# Minibinder variants against DNA-3-methyladenine glycosylase II

The binder covers a largely helical surface of DNA-3-methyladenine glycosylase II, where exposed methionine, proline and tryptophan side chains lie among acidic and basic ones. The starting design is a helical minibinder of 80 residues.

Target sequence: MRTVYRPTGPLDVHATLRLMSRGGDGPCYRKTPGGVWLTARTPQGGATLYVSAMRDGEVEATAWGPGAEWMIDGVPELLGRDDDWSGLDVSRSPLLTEVLRRNPGMRLSRNRLVFEMLVPSIMEQKVTAMEAWRAWRQLVRRHGEPAPGPAPEGMIVAPAADTWRMIPSWEWHEAGVGPQRSETVVRSSRLASAIERTVDEHPDDASRRLRSLPGIGVWTAAEVTLRAHGDPDAVSVGDYHLAASVGQALTGAPVDDDGMLELLSPWNGQRQRVLRLIGRSGIHKPRRGPKITIQDHRRH

Starting binder sequence: MKLTYEEFLFDYRKKANKIFRKFMDAWQANPTEEVIQQYVDDVFALIKEYLKIADKKMKEMLKERKKDFLGFIKRFRAAN

Predicted complex (target, then binder):
């Protein structure tokens, strides 16, 4: 199934879809010179999508598998159709002004896959991003399904909620995921339909409902809503590196979470757009800090 | 006991996780083949109890879980 999407202004496909990457190329995301391959566990089944920039600023999207129609219908939202940056005034920051000028086609993506974004966000709790991505890839490769259509070798549709719920304790342990995070995934998988129904709610309401679930706090909810809901105001409060990066970019010195929220307050309602610009500035690289290690039950 | 499939799965998993934790604690204290075999016996006993109340779909799930469990035990023995 194929469509052509006509954006109303500049669109950078790679920059817009970068947030769907979990540490670069992997089983569900593959960057190519011409475009991006994605897989999804849609409500209509597994799907593969290939998105590529065309001549004249159009974007071609092709989808395969039982979920192909669902993926195609979602291409405008995935590519930021409803993400309007025209009200974003960054003139107070010479850095942000320059980054915006260099990245006019960057948009927030909305993939509408709430539960699928929740799982890796739970797995990132209190560990390094690299440890979490490795664990997530391991379980996806073991329990997912081969991507439908002509996807690059090794691409996988991530497991459905029922499959995540069935993964045994020893596989979580072998992946380096302790019982606190694995039990949160399993518990959330029982509520996957209710979680998915938040997709059309205002991101603030969706965040509140997600945070009502045991083991899901402010950081995890923000990581979900910025991807699944296209939340322009999501801030991953509690992130080990984010506040320091924001402070470095905006003032030349690191700050804590309260300082970050104060620095971002001129942009309330669209703080994630600013955070994306900071991420593109080259100042987003975190300073070296303490490494949080998953507890290994065998080390005792 | 009359459980929905979701209730069956949740209850089985809760008890299987307890058995796994008991195994890991025992292995850490005394890494012997007897500890591995006790874990195997505990899991088989749990499966036997749940088979008594399982419908067709639940029995298929338990069969696949048993197969995956034996695969883990093979890998664990080979690594130790």
């Amino acid at each position: 199934m194929r469509t052509v999407y006509r954006p109303t202004g500049p669109l950078d496909v790679h920059a817009t879809l970068r947030l769907m990457s979990r540490g670069g190329d992997g089983p569900c995301y593959r960057k190519t010179p011409g475009g991006v391959w994605l897989t999804a566990r849609t409500p209509q089944g597994g799907a593969t999508l290939y998105v590529s920039a065309m001549r004249d600023g159009e974007v071609e999207a092709t989808a395969w598998g039982p979920g192909a129609e669902w993926m195609i219908d979602g291409v405008p939202e995935l590519l930021g159709r409803d993400d309007d940056w025209s009200g974003l005034d960054v003139s107070r920051s010479p850095l942000l002004t320059e980054v915006l000028r260099r990245n006019p086609g960057m948009r927030l993506s909305r993939n509408r896959l709430v539960f699928e974004m929740l799982v890796p966000s739970i797995m990132e709790q209190k560990v390094t991003a690299m440890e979490a991505w490795r664990a997530w890839r391991q379980l996806v490769r073991r329990h997912g399904e081969p991507a439908p259509g002509p996807a690059p070798e090794g691409m996988i549709v991530a497991p459905a909620a029922d499959t995540w719920r069935m993964i045994p304790s020893w596989e979580w342990h072998e992946a380096g995921v302790g019982p606190q995070r694995s039990e949160t995934v399993v518990r959330s998988s029982r509520l996957a339909s209710a979680i998915e129904r938040t997709v059309d709610e205002h991101p603030d309401d969706a965040s509140r409902r997600l945070r009502s679930l045991p083991g899901i706090g402010v950081w995890t909810a923000a990581e979900v809503t910025l991807r699944a809901h296209g939340d322009p105001d999501a801030v991953s409060v509690g992130d080990y590196h984010l506040a320091a990066s924001v402070g470095q970019a905006l003032t030349g010195a690191p700050v804590d979470d309260d300082g970050m929220l104060e620095l971002l307050s001129p942009w309330n309602g669209q703080r994630q757009r600013v955070l994306r610009l900071i991420g593109r500035s080259g100042i987003h690289k975190p300073r070296r800090g303490p490494k949080i290690t998953i507890q290994d039950h065998r080390r005792h | 006991m009359k459980l929905t499939y979701e209730e069956f799965l949740f209850d089985y998993r809760k008890k299987a996780n307890k058995i796994f934790r008991k195994f890991m604690d025992a292995w850490q204290a005394n890494p012997t083949e007897e500890v591995i075999q006790q874990y195997v016996d505990d899991v088989f006993a749990l499966i036997k109890e749940y088979l008594k109340i399982a419908d067709k779909k639940m029995k298929e799930m338990l069969k696949e879980r048993k197969k995956d469990f034996l695969g883990f035990i093979k890998r664990f023995r080979a690594a130790n």

All structures and effects described here come from computation, not from experiment. Each candidate is made from the current lead, the best design up to that point, and compared with it. Mutations are always in the binder, and every residue numbered above 80 belongs to the target.

## Binder helices 1 and 3

Candidate 1 combines M61L and R75K in helix 3 and is predicted to weaken binding. Both mutations are conservative, keeping a hydrophobic side chain at position 61 and a positive charge at 75. Neither this candidate nor the starting design can be placed reliably on the target, so contacts cannot explain the difference.

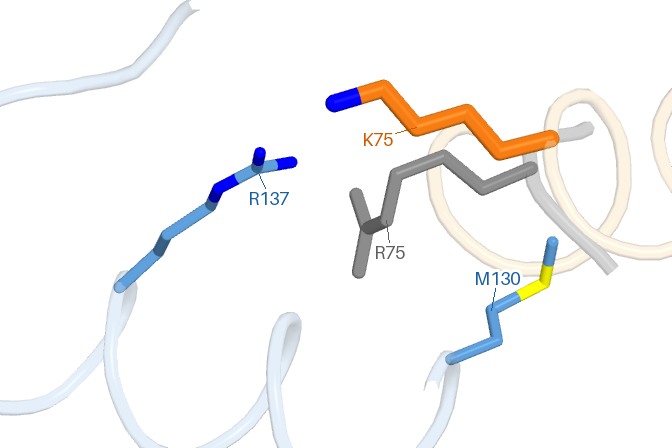
R75K near target Met130 and Arg137, with the old binder laid onto the new pose, the old side chain in gray, the new one in orange and target residues in blue. Throughout, dashed lines are the polar contacts of just the one model drawn; the discussion ignores those that don't recur across predictions.

Candidate 2 carries F10W in helix 1 and F69L in helix 3, and computed binding goes down. One aromatic side chain grows and the other becomes aliphatic. The binding mode is still uncertain, and the two effects cannot be separated.

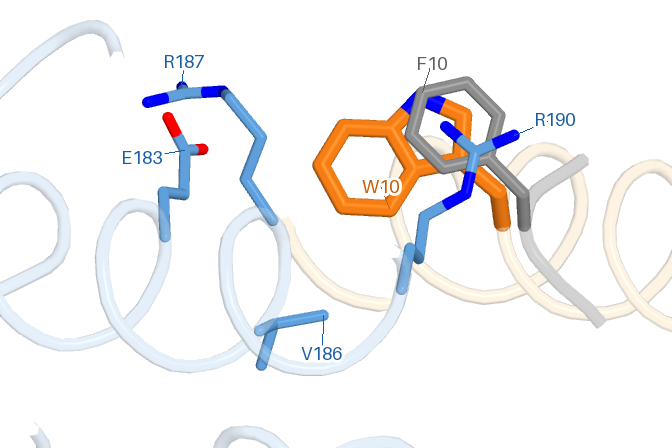
F10W with target Glu183, Val186, Arg187 and Arg190.

In candidate 3, R13I in helix 1 and R75N in helix 3 are together predicted to be harmful. Exchanging two positive charges for a branched hydrophobic group and a short amide yields no dependable placement either. The starting design remains the current lead.

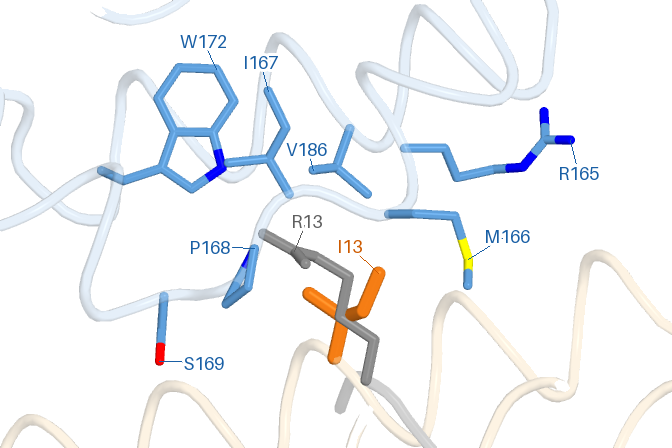
R13I beside the target stretch from Arg165 to Ser169.

Candidate 4 introduces K14D and M24Y in helix 1, and predicted affinity increases. The binder now takes up a defined position, with Asp14 forming salt bridges to target Arg165 and Arg190 and Tyr24 resting against target Pro179. A lysine at position 14 would plausibly be repelled by those arginines, and aromatic rings generally pair well with proline, so either mutation may contribute. Both are carried forward.

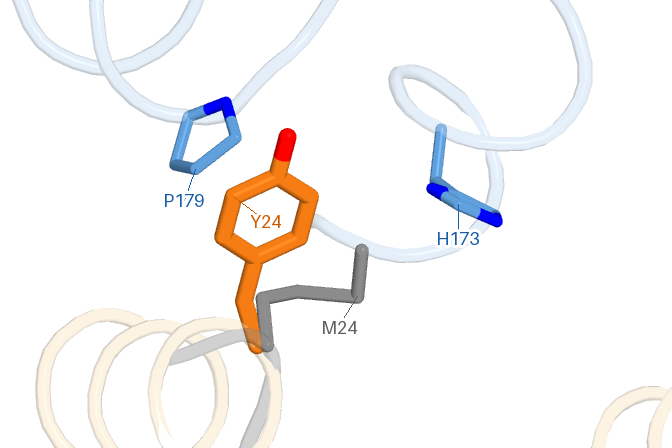
M24Y near target His173 and Pro179, with the old binder superimposed on the new pose.

## The surface around target Arg165, Met166 and Trp170

Candidate 5 pairs R13Q in helix 1 with D68G in helix 3, and computed binding goes up sharply. Binder Arg13 hydrogen-bonds to target Ser169 and the backbone of Arg165 and Ile167, and lies against Met166 and Pro168. Gln13 keeps only the Met166 contact, while position 68 merely grazes target Trp170 before and after.

These contacts do not explain the gain. It may be costly to strip water from a charged side chain at either position, but neither mutation is tested alone. The candidate becomes the current lead.

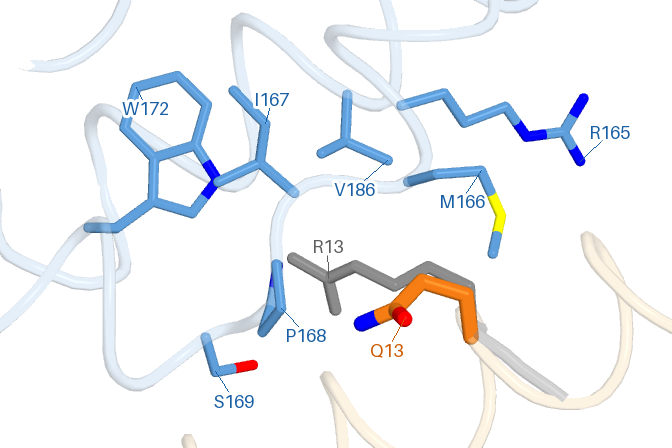
R13Q with target Arg165, Met166, Ile167, Pro168 and Ser169.

With F10Y and Y24Q in helix 1, candidate 6 shows a large decrease in predicted affinity. Binder Phe10 sits against target Asp162, Arg165 and Met166; Tyr10 keeps the latter two contacts and hydrogen-bonds to Asp162. Binder Tyr24, which in the current lead meets Pro179 and His297 and hydrogen-bonds to the histidine, gives way to a glutamine that hardly reaches His173 and Pro179. Binder Phe20 gains contact with Trp170. Loss of the ring at position 24 is a plausible cause, although the added hydroxyl at 10 could also carry a cost.

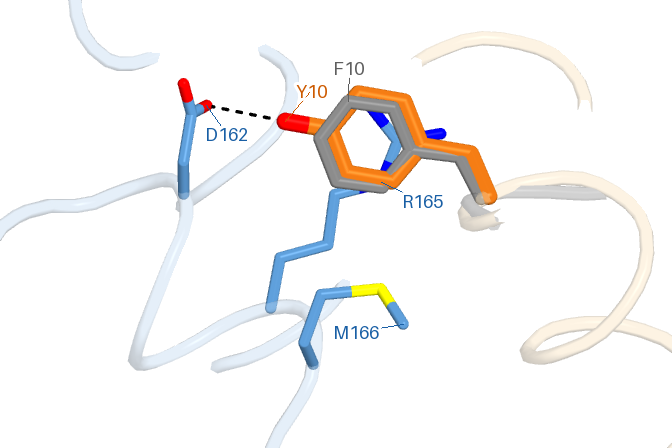
F10Y with target Asp162, Arg165 and Met166.

Candidate 7, with F10D and G68F, is predicted to weaken binding. Asp10 trades the phenylalanine's contacts for salt bridges to target Arg165 and Arg190, and Phe68 settles against Trp170. The binder shifts: its Gln13 and Asn17 gain hydrogen bonds to the target backbone, its Glu6 moves away from the like-charged Asp162, and its Phe72 leaves His173. Several attractive interactions apparently fail to repay the lost aromatic packing, and neither mutation is kept.

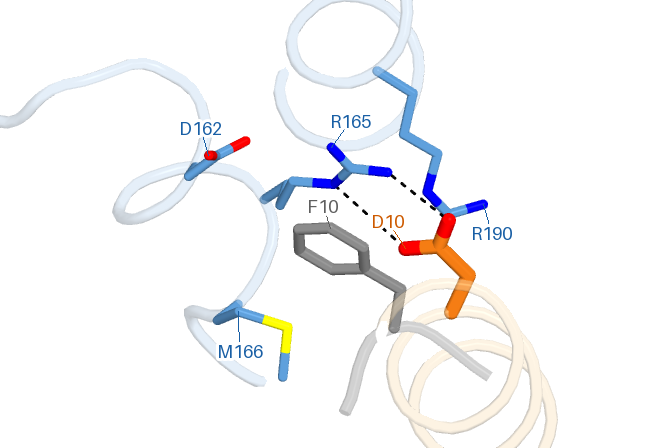
F10D with target Asp162, Arg165, Met166 and Arg190.

Candidate 8 contains Q28N in helix 1 and R65Y in helix 3, and predicted affinity decreases. Position 28 makes no lasting contact in either form. Binder Arg65 hydrogen-bonds to the backbone of target Met166 and lies along Met166 and Pro168, whereas Tyr65 leans on Trp170. Binder Phe10 also moves from Asp162 and Met166 to Arg190, while Phe20 picks up Pro179 and Tyr24 picks up His173. A looser hold around Met166 may account for the result.

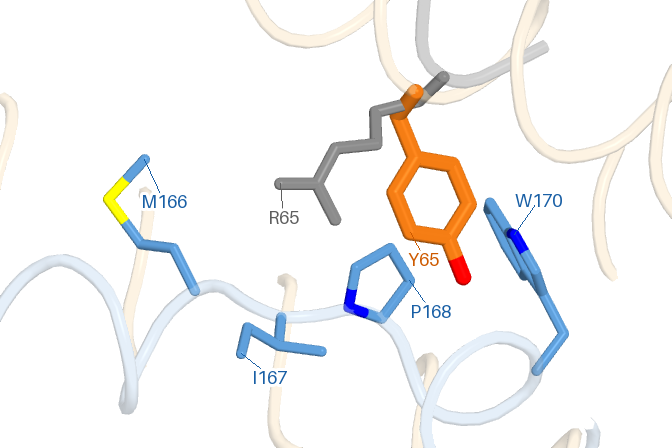
R65Y with target Met166, Ile167, Pro168 and Trp170.

Candidate 9 has the single mutation D14W, which is predicted to be very harmful. The salt bridge to target Arg165 disappears, and the indole rests on Val186. Binder Phe10 exchanges Asp162 for Arg190, and Tyr24 gains His173. Because nothing else is mutated, the comparison suggests that this arginine-flanked site suits a small acid much better than a bulky hydrophobic group.

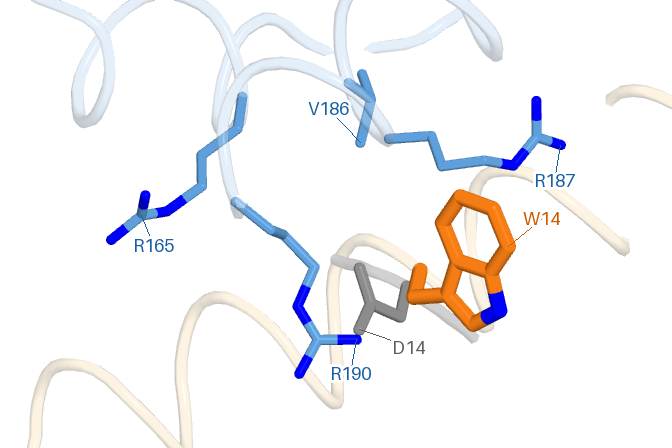
D14W with target Arg165, Val186, Arg187 and Arg190.

## Helix 1 and the surface around target His173

In candidate 10, A29R in helix 1 is predicted to be harmless, leaving computed binding about the same. Neither alanine nor arginine engages the target consistently, which probably explains why the added size and charge matter little. The current lead keeps Ala29.

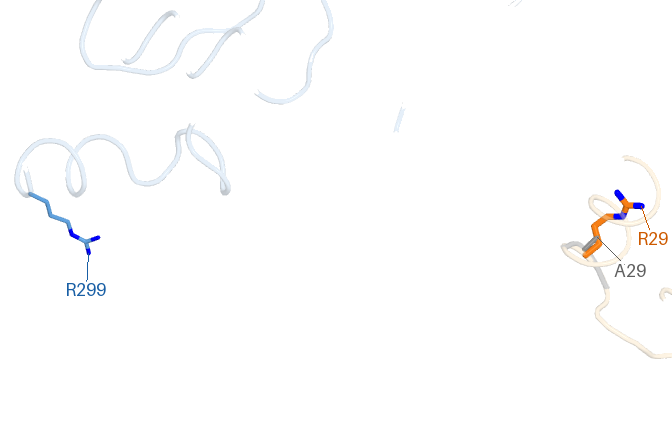
A29R with target Arg299.

Candidate 11 joins D14W to F76S in helix 3, and computed binding goes down steeply. In the current lead, Asp14 pairs with target Arg165 and Phe76 only brushes His173; the variant has no reliable placement. D14W alone already produces a large predicted loss, so little can be concluded about Ser76.

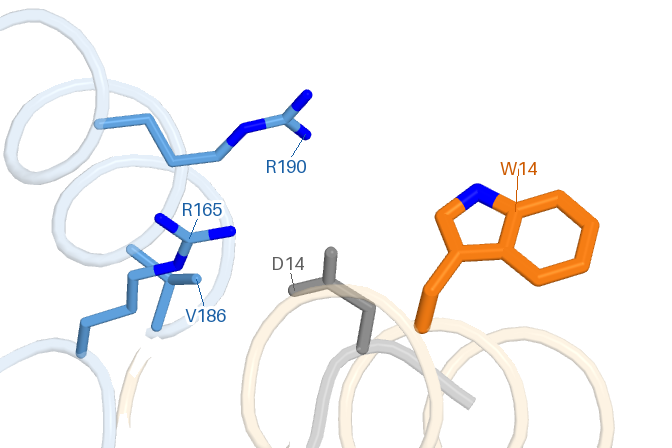
D14W near target Arg165, Val186 and Arg190, with the variant laid onto the earlier design's pose.

Candidate 12 makes one mutation in helix 3, F72W, and predicted affinity decreases. Both rings lie against target Trp170, His173 and Glu174. Elsewhere, binder Gln13 gains a hydrogen bond to the Ile167 backbone and Tyr24 gains contact with His173. The contacts offer no clear reason for the loss, though the larger indole may fit this surface less comfortably. Phe72 stays.

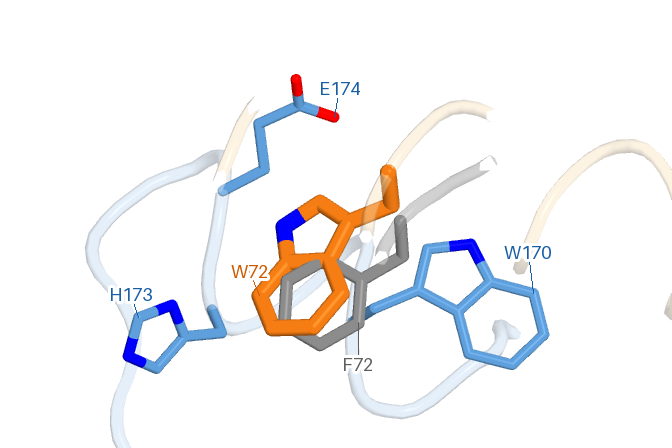
F72W with target Trp170, His173 and Glu174.

## The target stretch from Met166 to His173

Candidate 13 carries L9R in helix 1 and is predicted to strengthen binding. Leucine and arginine both contact target Met166, so the contacts alone do not explain the change. Arginine may preserve the packing through its aliphatic stem while adding a longer-range attraction to target Asp162, although no salt bridge is modelled. This candidate becomes the current lead.

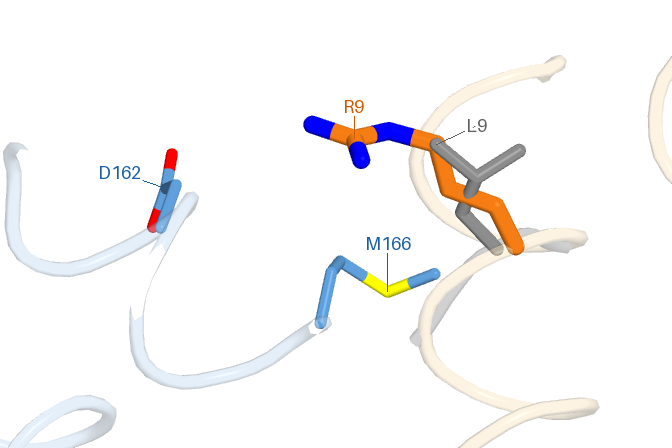
L9R with target Asp162 and Met166.

Candidate 14 combines F20R in helix 1 with R65F in helix 3, and predicted affinity decreases greatly. In the current lead, Phe20 covers target Ser169 and His173, while Arg65 lies along Met166 and Pro168 and hydrogen-bonds to the Met166 backbone. The variant can no longer be positioned with confidence. A phenyl side chain cannot donate that hydrogen bond, and arginine puts a charge where a ring had packed, so either mutation could be responsible. Neither is retained.

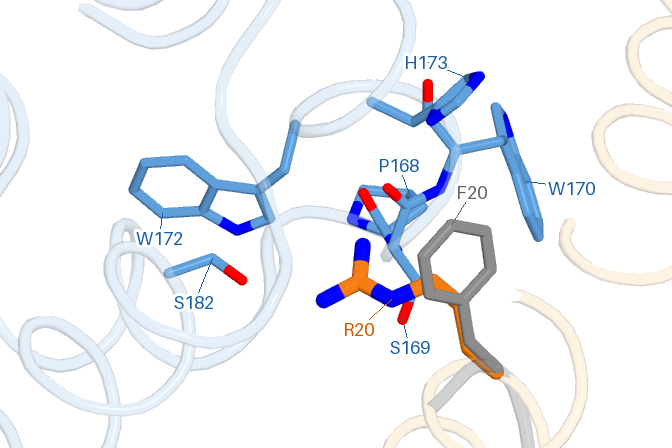
F20R near target Pro168, Ser169, Trp170 and His173, with the variant superimposed on the earlier design's pose.

## The whole interface

The best design overall is candidate 13, which carries L9R, R13Q, K14D, M24Y and D68G. Its computed binding is far stronger than that of the starting design, and its interface is modelled with confidence.

Final binder sequence: MKLTYEEFRFDYQDKANKIFRKFYDAWQANPTEEVIQQYVDDVFALIKEYLKIADKKMKEMLKERKKGFLGFIKRFRAAN

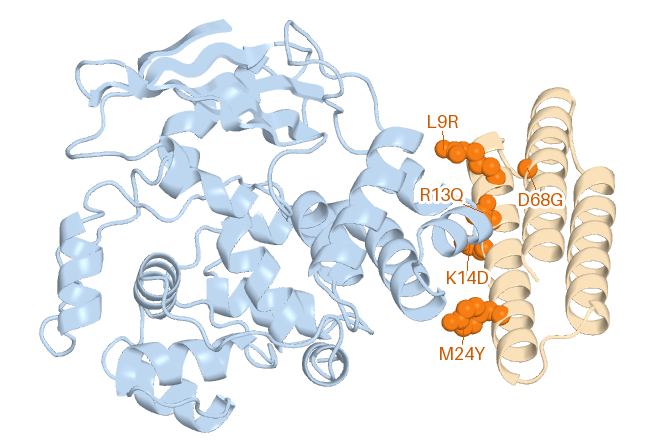
The whole final complex, with the target in pale blue, the binder in pale orange and side chains that differ from the start as orange spheres.

The predictions favor a binder whose helix 1 alternates aromatic packing with polar contacts matched to the target. Arg9, Phe10 and Gln13 gather around target Met166, a small acid at position 14 pairs with Arg165, and rings at 20 and 24 cover His173 and Pro179. Binder Asn17 hydrogen-bonds to Ser169 and Arg21 forms a salt bridge with Glu183, although neither position is varied.

On helix 3, the favored arrangement has arginine at 65 to reach the Met166 backbone and phenylalanine at 72 against Trp170, His173 and Glu174. Binder Phe69 adds packing on Trp170, and Arg75 pairs with Glu174. Gly68 is supported only together with Gln13.

Single mutations give the clearest guidance: the predictions prefer arginine to leucine at position 9 and disfavor tryptophan at 14 and 72. Paired mutations suggest, less directly, avoiding the loss of the rings at 10, 20 and 24 or of the arginine at 65, even when the replacement offers new contacts.